# Swaps in a nanobody against UPF0235 protein GQ61_02030

The target was UPF0235 protein GQ61_02030 from Candidatus Nucleicultrix amoebiphila: MKTTKGYKLFIRLTPRSSKDKMGEIIMDREQSYIKIYVRALPEDNKANQALISFLSKTLKVPKSNIDIITGHTSRFKVLEIQGEIKNNLALFNR

The starting nanobody, numbered sequentially rather than by an antibody scheme, was: DVQLQASGGGSVQAGGSLRLSCVASQNLSSFDNMGWYRQVPGSQRERVALINSDSPYYAGSVEGRFTISRDNAKNSIYLQMNNLKPEDSAVYYCRARRDNEYWGQGTQVTVSS

Predicted structure:
Amino acid sequence: MKTTKGYKLFIRLTPRSSKDKMGEIIMDREQSYIKIYVRALPEDNKANQALISFLSKTLKVPKSNIDIITGHTSRFKVLEIQGEIKNNLALFNR
Amino acid sequence: DVQLQASGGGSVQAGGSLRLSCVASQNLSSFDNMGWYRQVPGSQRERVALINSDSPYYAGSVEGRFTISRDNAKNSIYLQMNNLKPEDSAVYYCRARRDNEYWGQGTQVTVSS
Repeated sequence: MKTTKGYKLFIRLTPRSSKDKMGEIIMDREQSYIKIYVRALPEDNKANQALISFLSKTLKVPKSNIDIITGHTSRFKVLEIQGEIKNNLALFNR
Repeated sequence: DVQLQASGGGSVQAGGSLRLSCVASQNLSSFDNMGWYRQVPGSQRERVALINSDSPYYAGSVEGRFTISRDNAKNSIYLQMNNLKPEDSAVYYCRARRDNEYWGQGTQVTVSS
């Protein structure tokens, strides 16, 4: 059993955007969030799957290593990423 | 399409055990991962356990007490829940993910002190 590493990301997701992109870091209720925009509509699972796909491409990790811990129906989400992050977007350190 | 059937919930005294089952309508190898989430009224659904190809992963609050497993021949995953506590009371949902997320209907777990 492996329980050792995962990187938590705090994301504020905005669906219905003109393109998929990473935005600025914001503060909400004493927690910083990374704004992420996706084209997908907000309906059930579509925006969430677009978020996972975007992060998979951006961070170069398999989609199976990215999972939403909480916030499936909220724009404020906590995700977990397992494995090494292989690009210069090292803003996701702990 | 993909259907998940969860079962095994019930009422139990603190310290007791329950085993949840989730049967998928498709081969388990077709999914990127599968897992269990739980939800209490007024809160968001939260992940309890995940199983992907090589590793289970657990929420810290259940590690050491809960075990996720799979049986590919029965297209099933299981959650063995030992040493249950009142705070484990929730509706438990199984979830499979591939091109989309697929959810079971949920099964109630109630732990009395």

However plausible, the structures and binding effects described here were computed, not measured.

1. With R97I in CDR3, the modelled interface deteriorated sharply against the parent, the best design so far. The binder's Arg97 had formed a salt bridge with target Asp67, hydrogen-bonded to the backbone of Lys63 and Ile66, and rested against Ile52. Isoleucine's side chain can make none of those polar bonds, which probably explained why the variant could not be placed reliably.

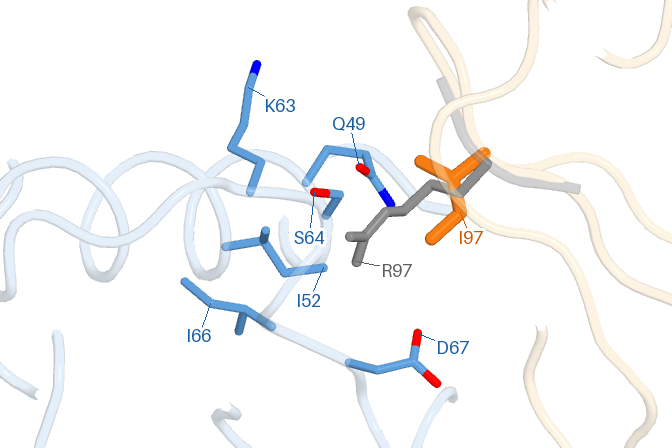
R97I overlaid on the parent's pose, with the old side chain gray, the new one orange, and target residues including Ile66 and Asp67 blue. The close-ups each come from a single predicted structure, whose polar contacts are dashed; the text counts only contacts that most of the models share.

2. The D99Q variant was expected to be a weaker binder. Asp99 in CDR3 had only grazed target Gln49, and glutamine brushed both Gln49 and Lys63. Such faint contacts explained little, though the lost negative charge may have mattered.

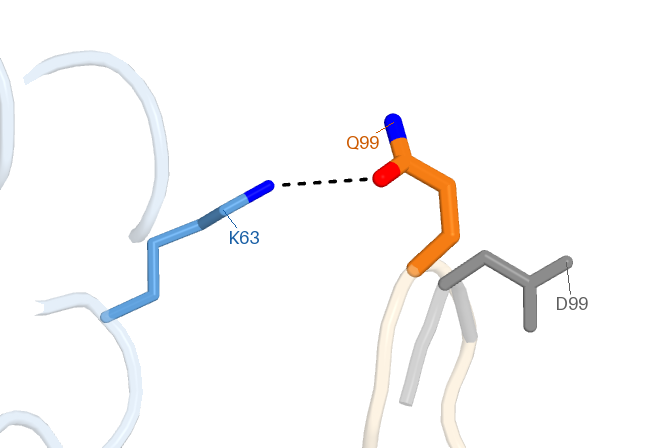
D99Q beside target Lys63.

3. N33Y, Y57R and D99Y came together, and the modelled interface deteriorated greatly. The binder's Asn33 had hydrogen-bonded to the backbone of target Ser64, and its Tyr57 had lain against target Gln82. No dependable binding geometry emerged, and no single swap could be blamed.

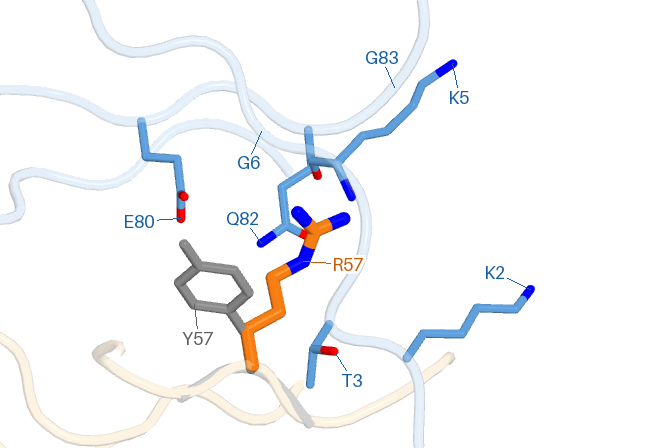
Y57R overlaid on the parent's pose, near target Lys5, Glu80 and Gln82.

4. A much weaker binder was expected from E101R. Glu101 in CDR3 had sat near the like charge of target Asp67, so reversing it might have seemed helpful, yet the variant's placement became uncertain. Perhaps another positive charge was unwelcome alongside the binder's Arg95 and Arg97.

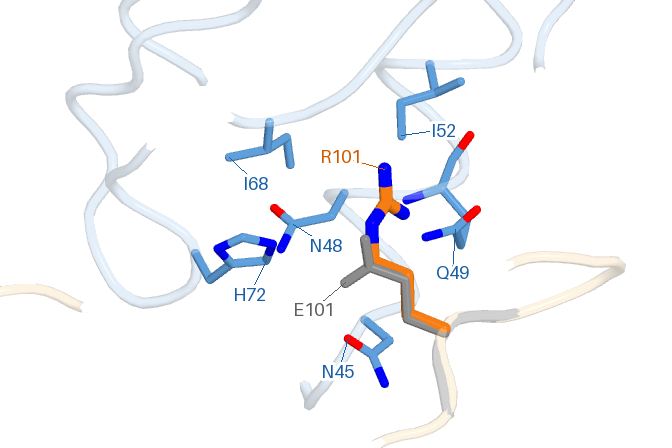
E101R on the parent's pose, near target Asn45, Gln49 and His72.

5. Under Y57F, R97K and E101S, the modelled interface deteriorated severely. Lysine kept the charge of binder Arg97 but lacked the branched guanidinium group suited to bonding with both target Asp67 and the nearby backbone. That may have mattered, but the accompanying swaps and an unreliable structure left the cause open.

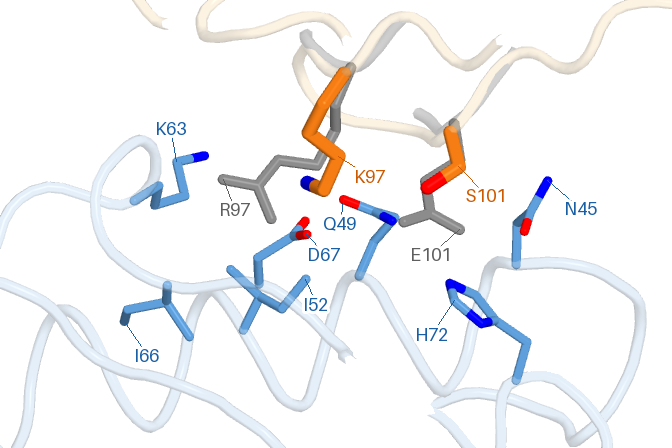
R97K and E101S on the parent's pose, near target Ile66, Asp67 and His72.

6. Pairing D32A with R97I was expected to give a far weaker binder. Asp32 in CDR1 had leaned on target Ser64, and the variant found no convincing fit. Since R97I alone had done similar damage, this showed only that alanine offered no rescue.

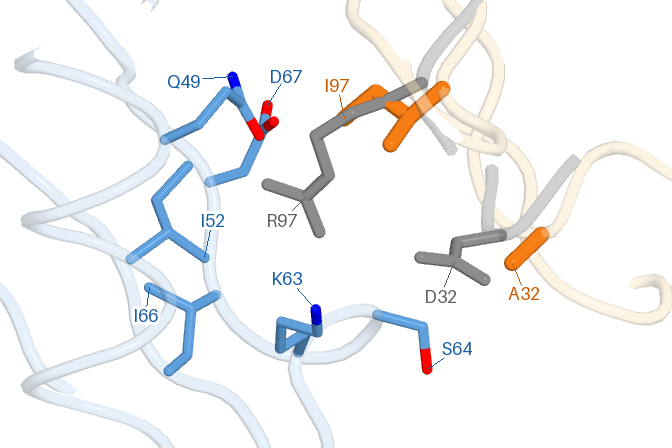
R97I and D32A on the parent's pose, near target Ser64 and Asp67.

7. D32G, Y58H and R98G made the modelled interface deteriorate steeply. The binder's Asp32 and Tyr58 had touched target Ser64 and Met1 respectively, while its Arg98 had skimmed target Gln49. Two new glycines may have loosened the loops, though no trustworthy complex was available to show it.

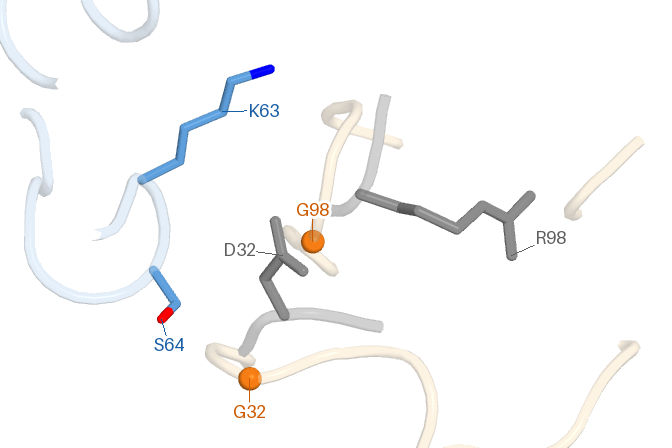
D32G and R98G with target Lys63 and Ser64.

8. The variant carrying Y57L, R97F and E101Q was expected to bind much more weakly. Its position on the target was unresolved. Phenylalanine could not reproduce the salt bridge from binder Arg97 to target Asp67, a likely cost that could not be separated from the other swaps.

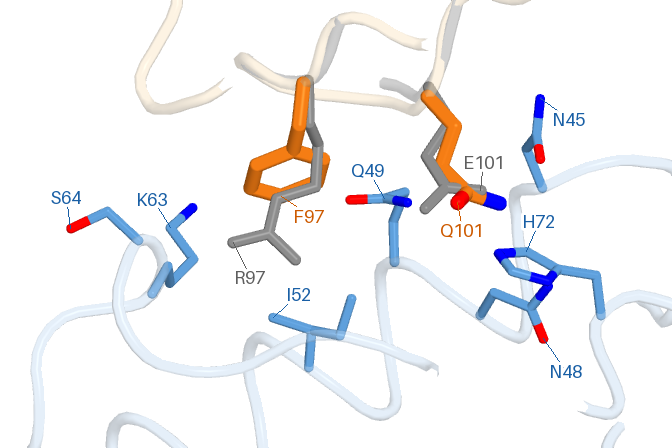
R97F and E101Q on the parent's pose, near target Gln49, Ile52 and Lys63.

9. With D54N in CDR2, the modelled interface improved, and this variant became the parent. Neither side chain held a lasting contact with the target. Elsewhere, the binder's framework Gln44 gained packing against target Gly71 and Thr73 and a hydrogen bond to the Thr73 backbone, while binder Arg97 lost touch with target Ile52. The benefit therefore seemed indirect.

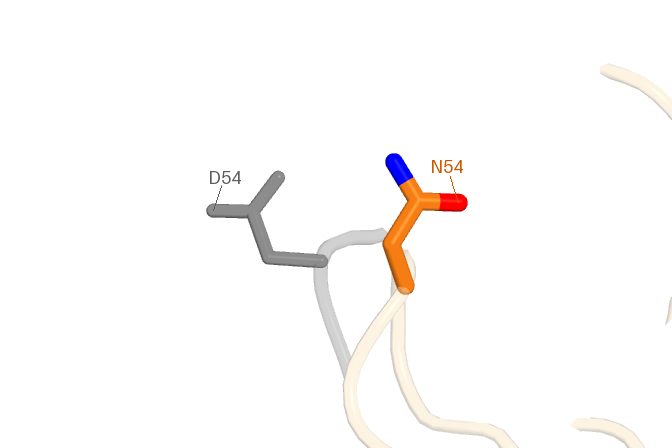
D54N, with no target residue close enough to draw.

10. After D99F, the modelled interface deteriorated heavily. Binder Asp99 had scarcely reached target Gln49, yet phenylalanine left no credible complex. Together with the glutamine result, this suggested that aspartate contributed through its charge or the shape of CDR3.

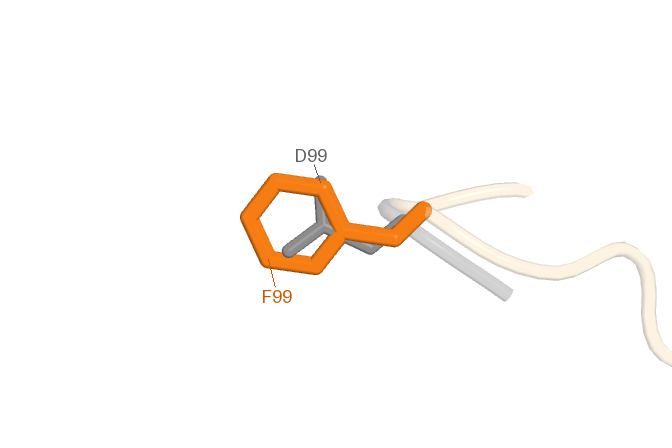
D99F, with no target residue in drawing range.

11. N52M and P56I, both in CDR2, were expected to make a far weaker binder. Asn52 had hydrogen-bonded to target Gln82 and the Ser64 backbone, whereas methionine merely nestled against Asn65 and Gln82. Binder Ile56 gained a contact with target Met1. Lost hydrogen bonds or the loss of proline's rigidity may have outweighed the new packing.

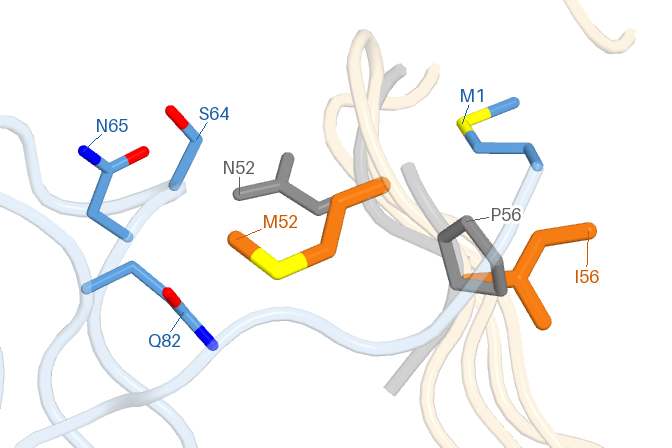
N52M and P56I with target Met1, Ser64, Asn65 and Gln82.

12. Y57D with E101Q brought a large deterioration in the modelled interface. In this parent, Tyr57 had lain against target Thr4, Lys5 and Gln82, while binder Glu101 made only glancing contacts. Trading a broad ring for a small acid plausibly cost that packing, but the swap was not isolated and the variant's orientation was uncertain.

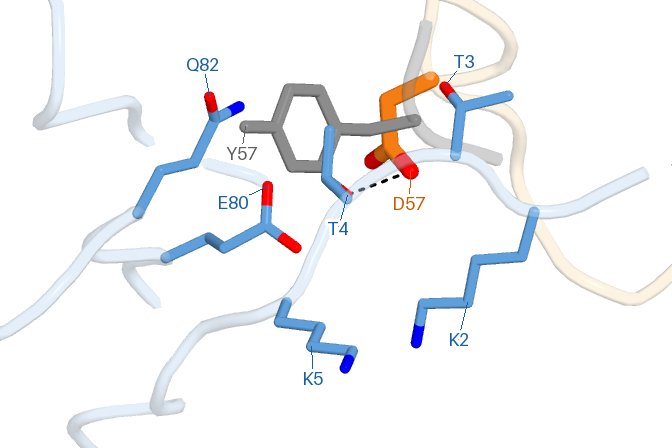
Y57D near target Thr4, Lys5, Glu80 and Gln82.

13. L50V was expected to weaken binding greatly. Leu50 in CDR2 had only brushed target Asp67 and Gln82, too little to explain why the variant lacked a reliable fit. The shorter, beta-branched valine may have supported neighbouring binder side chains less well.

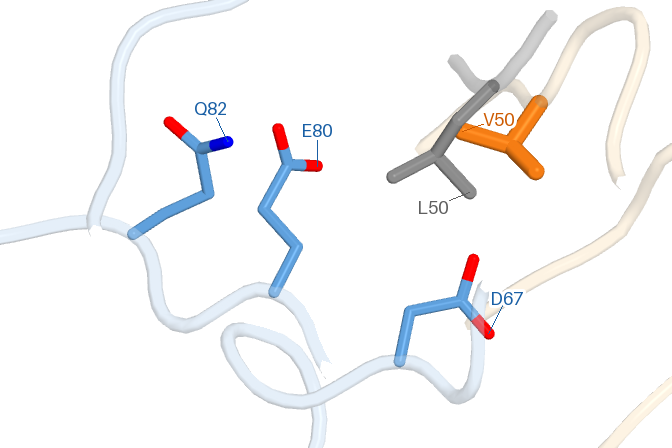
L50V with target Asp67, Glu80 and Gln82.

14. When N52F and S53K were combined, the modelled interface improved, and both were carried forward. Binder Phe52 traded asparagine's hydrogen bonds for packing across target Ser64, Asn65 and Gln82. The binder's Lys53, like the serine before it, made no persistent contact, and its Asp32 no longer rested on target Ser64. A flat ring may have covered this patch better than methionine, although neither was tried alone.

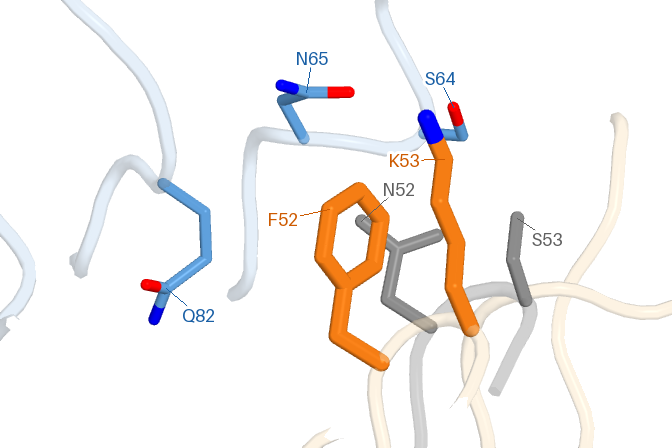
N52F and S53K with target Ser64, Asn65 and Gln82.

15. From F52L, Y57E and R97L, a much weaker binder was expected. The swaps removed both binder rings touching target Gln82, along with an arginine that bonded to target Asp67 and the backbone of Lys63, Ser64 and Ile66. Any of these losses could have left the variant without a clear placement.

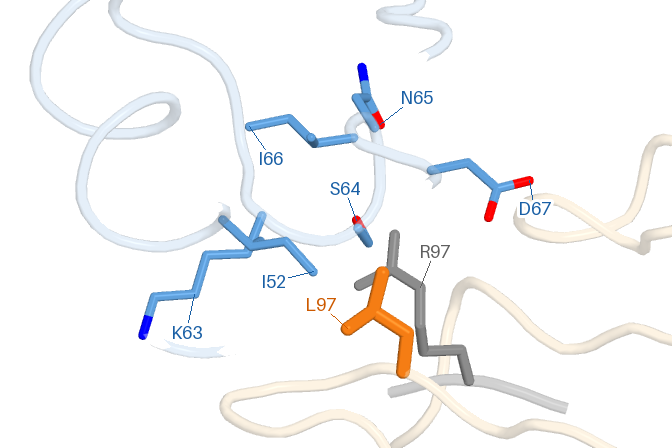
R97L near target Lys63, Ser64, Ile66 and Asp67.

16. The modelled interface deteriorated sharply with Y57T and R97W. Threonine offered less surface than tyrosine to target Thr4 and Gln82, and tryptophan had no charge to pair with target Asp67. Either could have contributed, but the complex was too uncertain to tell.

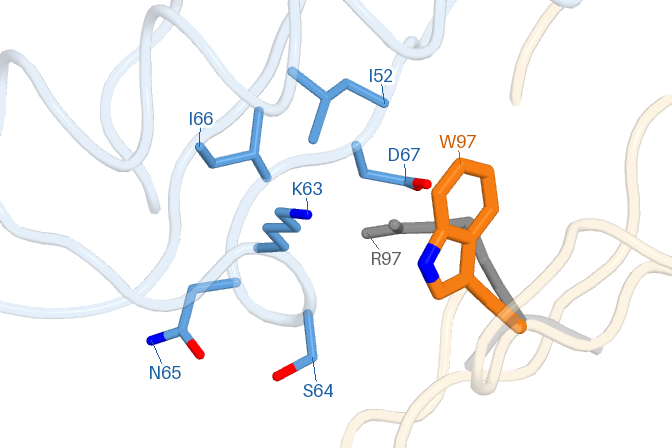
R97W on the parent's pose, near target Ile52, Ile66 and Asp67.

17. S29N in CDR1 left the modelled interface essentially unchanged, and the parent was retained. Neither serine nor asparagine engaged the target consistently. Binder Leu50 settled against target Gln82, without evident benefit.

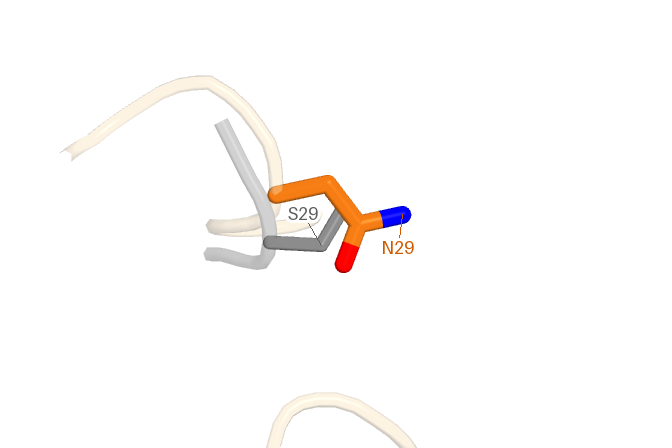
S29N, with no target residue near enough to show.

18. Together, N33F, L50I and Y57F were expected to yield a far weaker binder. Phenylalanine could not keep the hydrogen bond from binder Asn33 to the target's Ser64 backbone, and isoleucine, like valine earlier, put a beta branch at binder position 50. With Tyr57's hydroxyl also gone and no dependable structure, the cause remained unsettled.

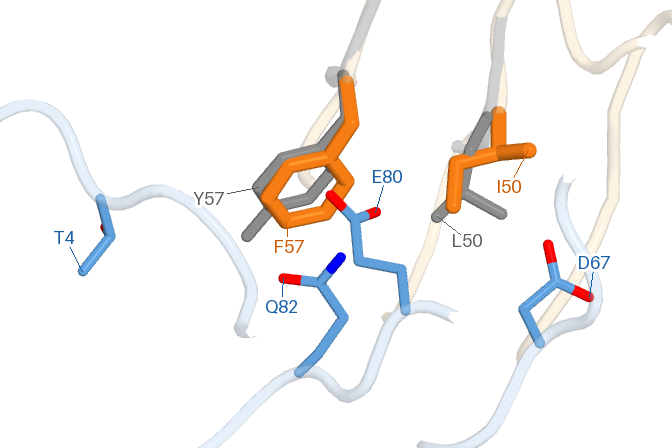
Y57F and L50I on the parent's pose, near target Thr4, Asp67 and Gln82.

19. With S30V, D32S and N100D, the modelled interface improved, and all three were kept. In CDR1, position 30 still had no regular target partner, and Ser32 just grazed target Ser64. In CDR3, Asp100 hydrogen-bonded to target Gln49 as asparagine had. A charged acceptor may have suited that bond, but such similar contacts did not clearly explain the gain.

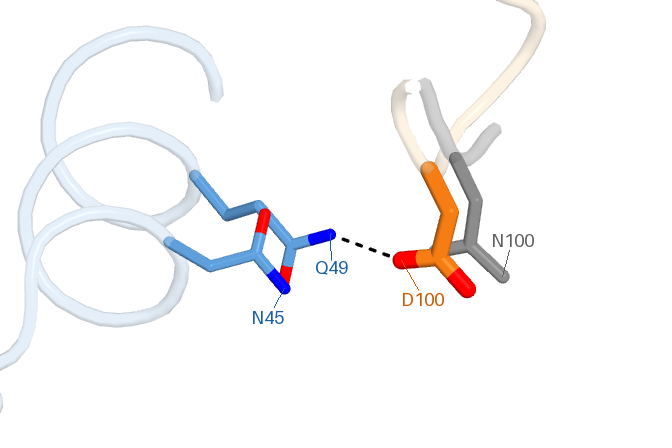
N100D with target Asn45 and Gln49.

The best design overall carried S30V, D32S, N52F, S53K, D54N and N100D. It was expected to be a much stronger binder than the starting nanobody, though confidence in its interface was moderate. Its sequence was: DVQLQASGGGSVQAGGSLRLSCVASQNLSVFSNMGWYRQVPGSQRERVALIFKNSPYYAGSVEGRFTISRDNAKNSIYLQMNNLKPEDSAVYYCRARRDDEYWGQGTQVTVSS

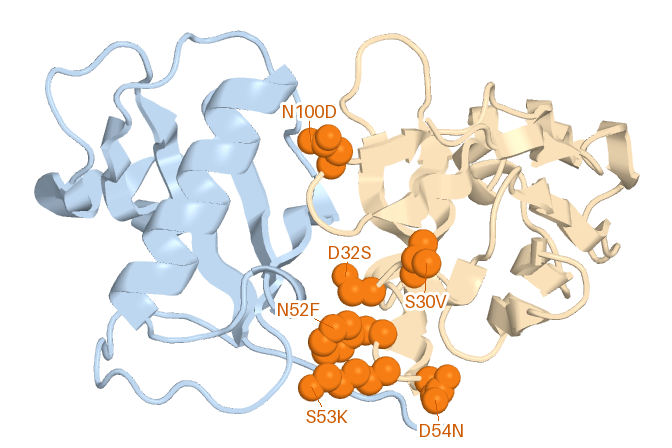
The final complex, with the target pale blue, the binder pale orange and the changed side chains as orange spheres.

The predictions favored a binder that met the target's Ile66 to Thr70 strand with positive charge and backbone hydrogen bonds. The binder's Arg47, Arg95 and Arg97 all paired with target Asp67, and Arg47 also with target Glu80. The framework, never varied, supplied much of the rest: Tyr37 and Trp103 against target His72, Gln44 along the target's Gly71 to Ser74 loop, and Glu63 at target Thr3.

Around that core, the favored design set aromatic rings at binder positions 52 and 57 against target Gln82, and used small polar side chains, Asn33 and Asp100, to bond with target Ser64 and Gln49 respectively. The predictions argued against replacing binder Arg97, shortening Leu50, exchanging Asp99 for a larger neutral residue or reversing the charge of Glu101, even though the last three made little direct contact. Every variant that changed the binder's Asn33 or Tyr57 also fared poorly, although always in the company of other swaps.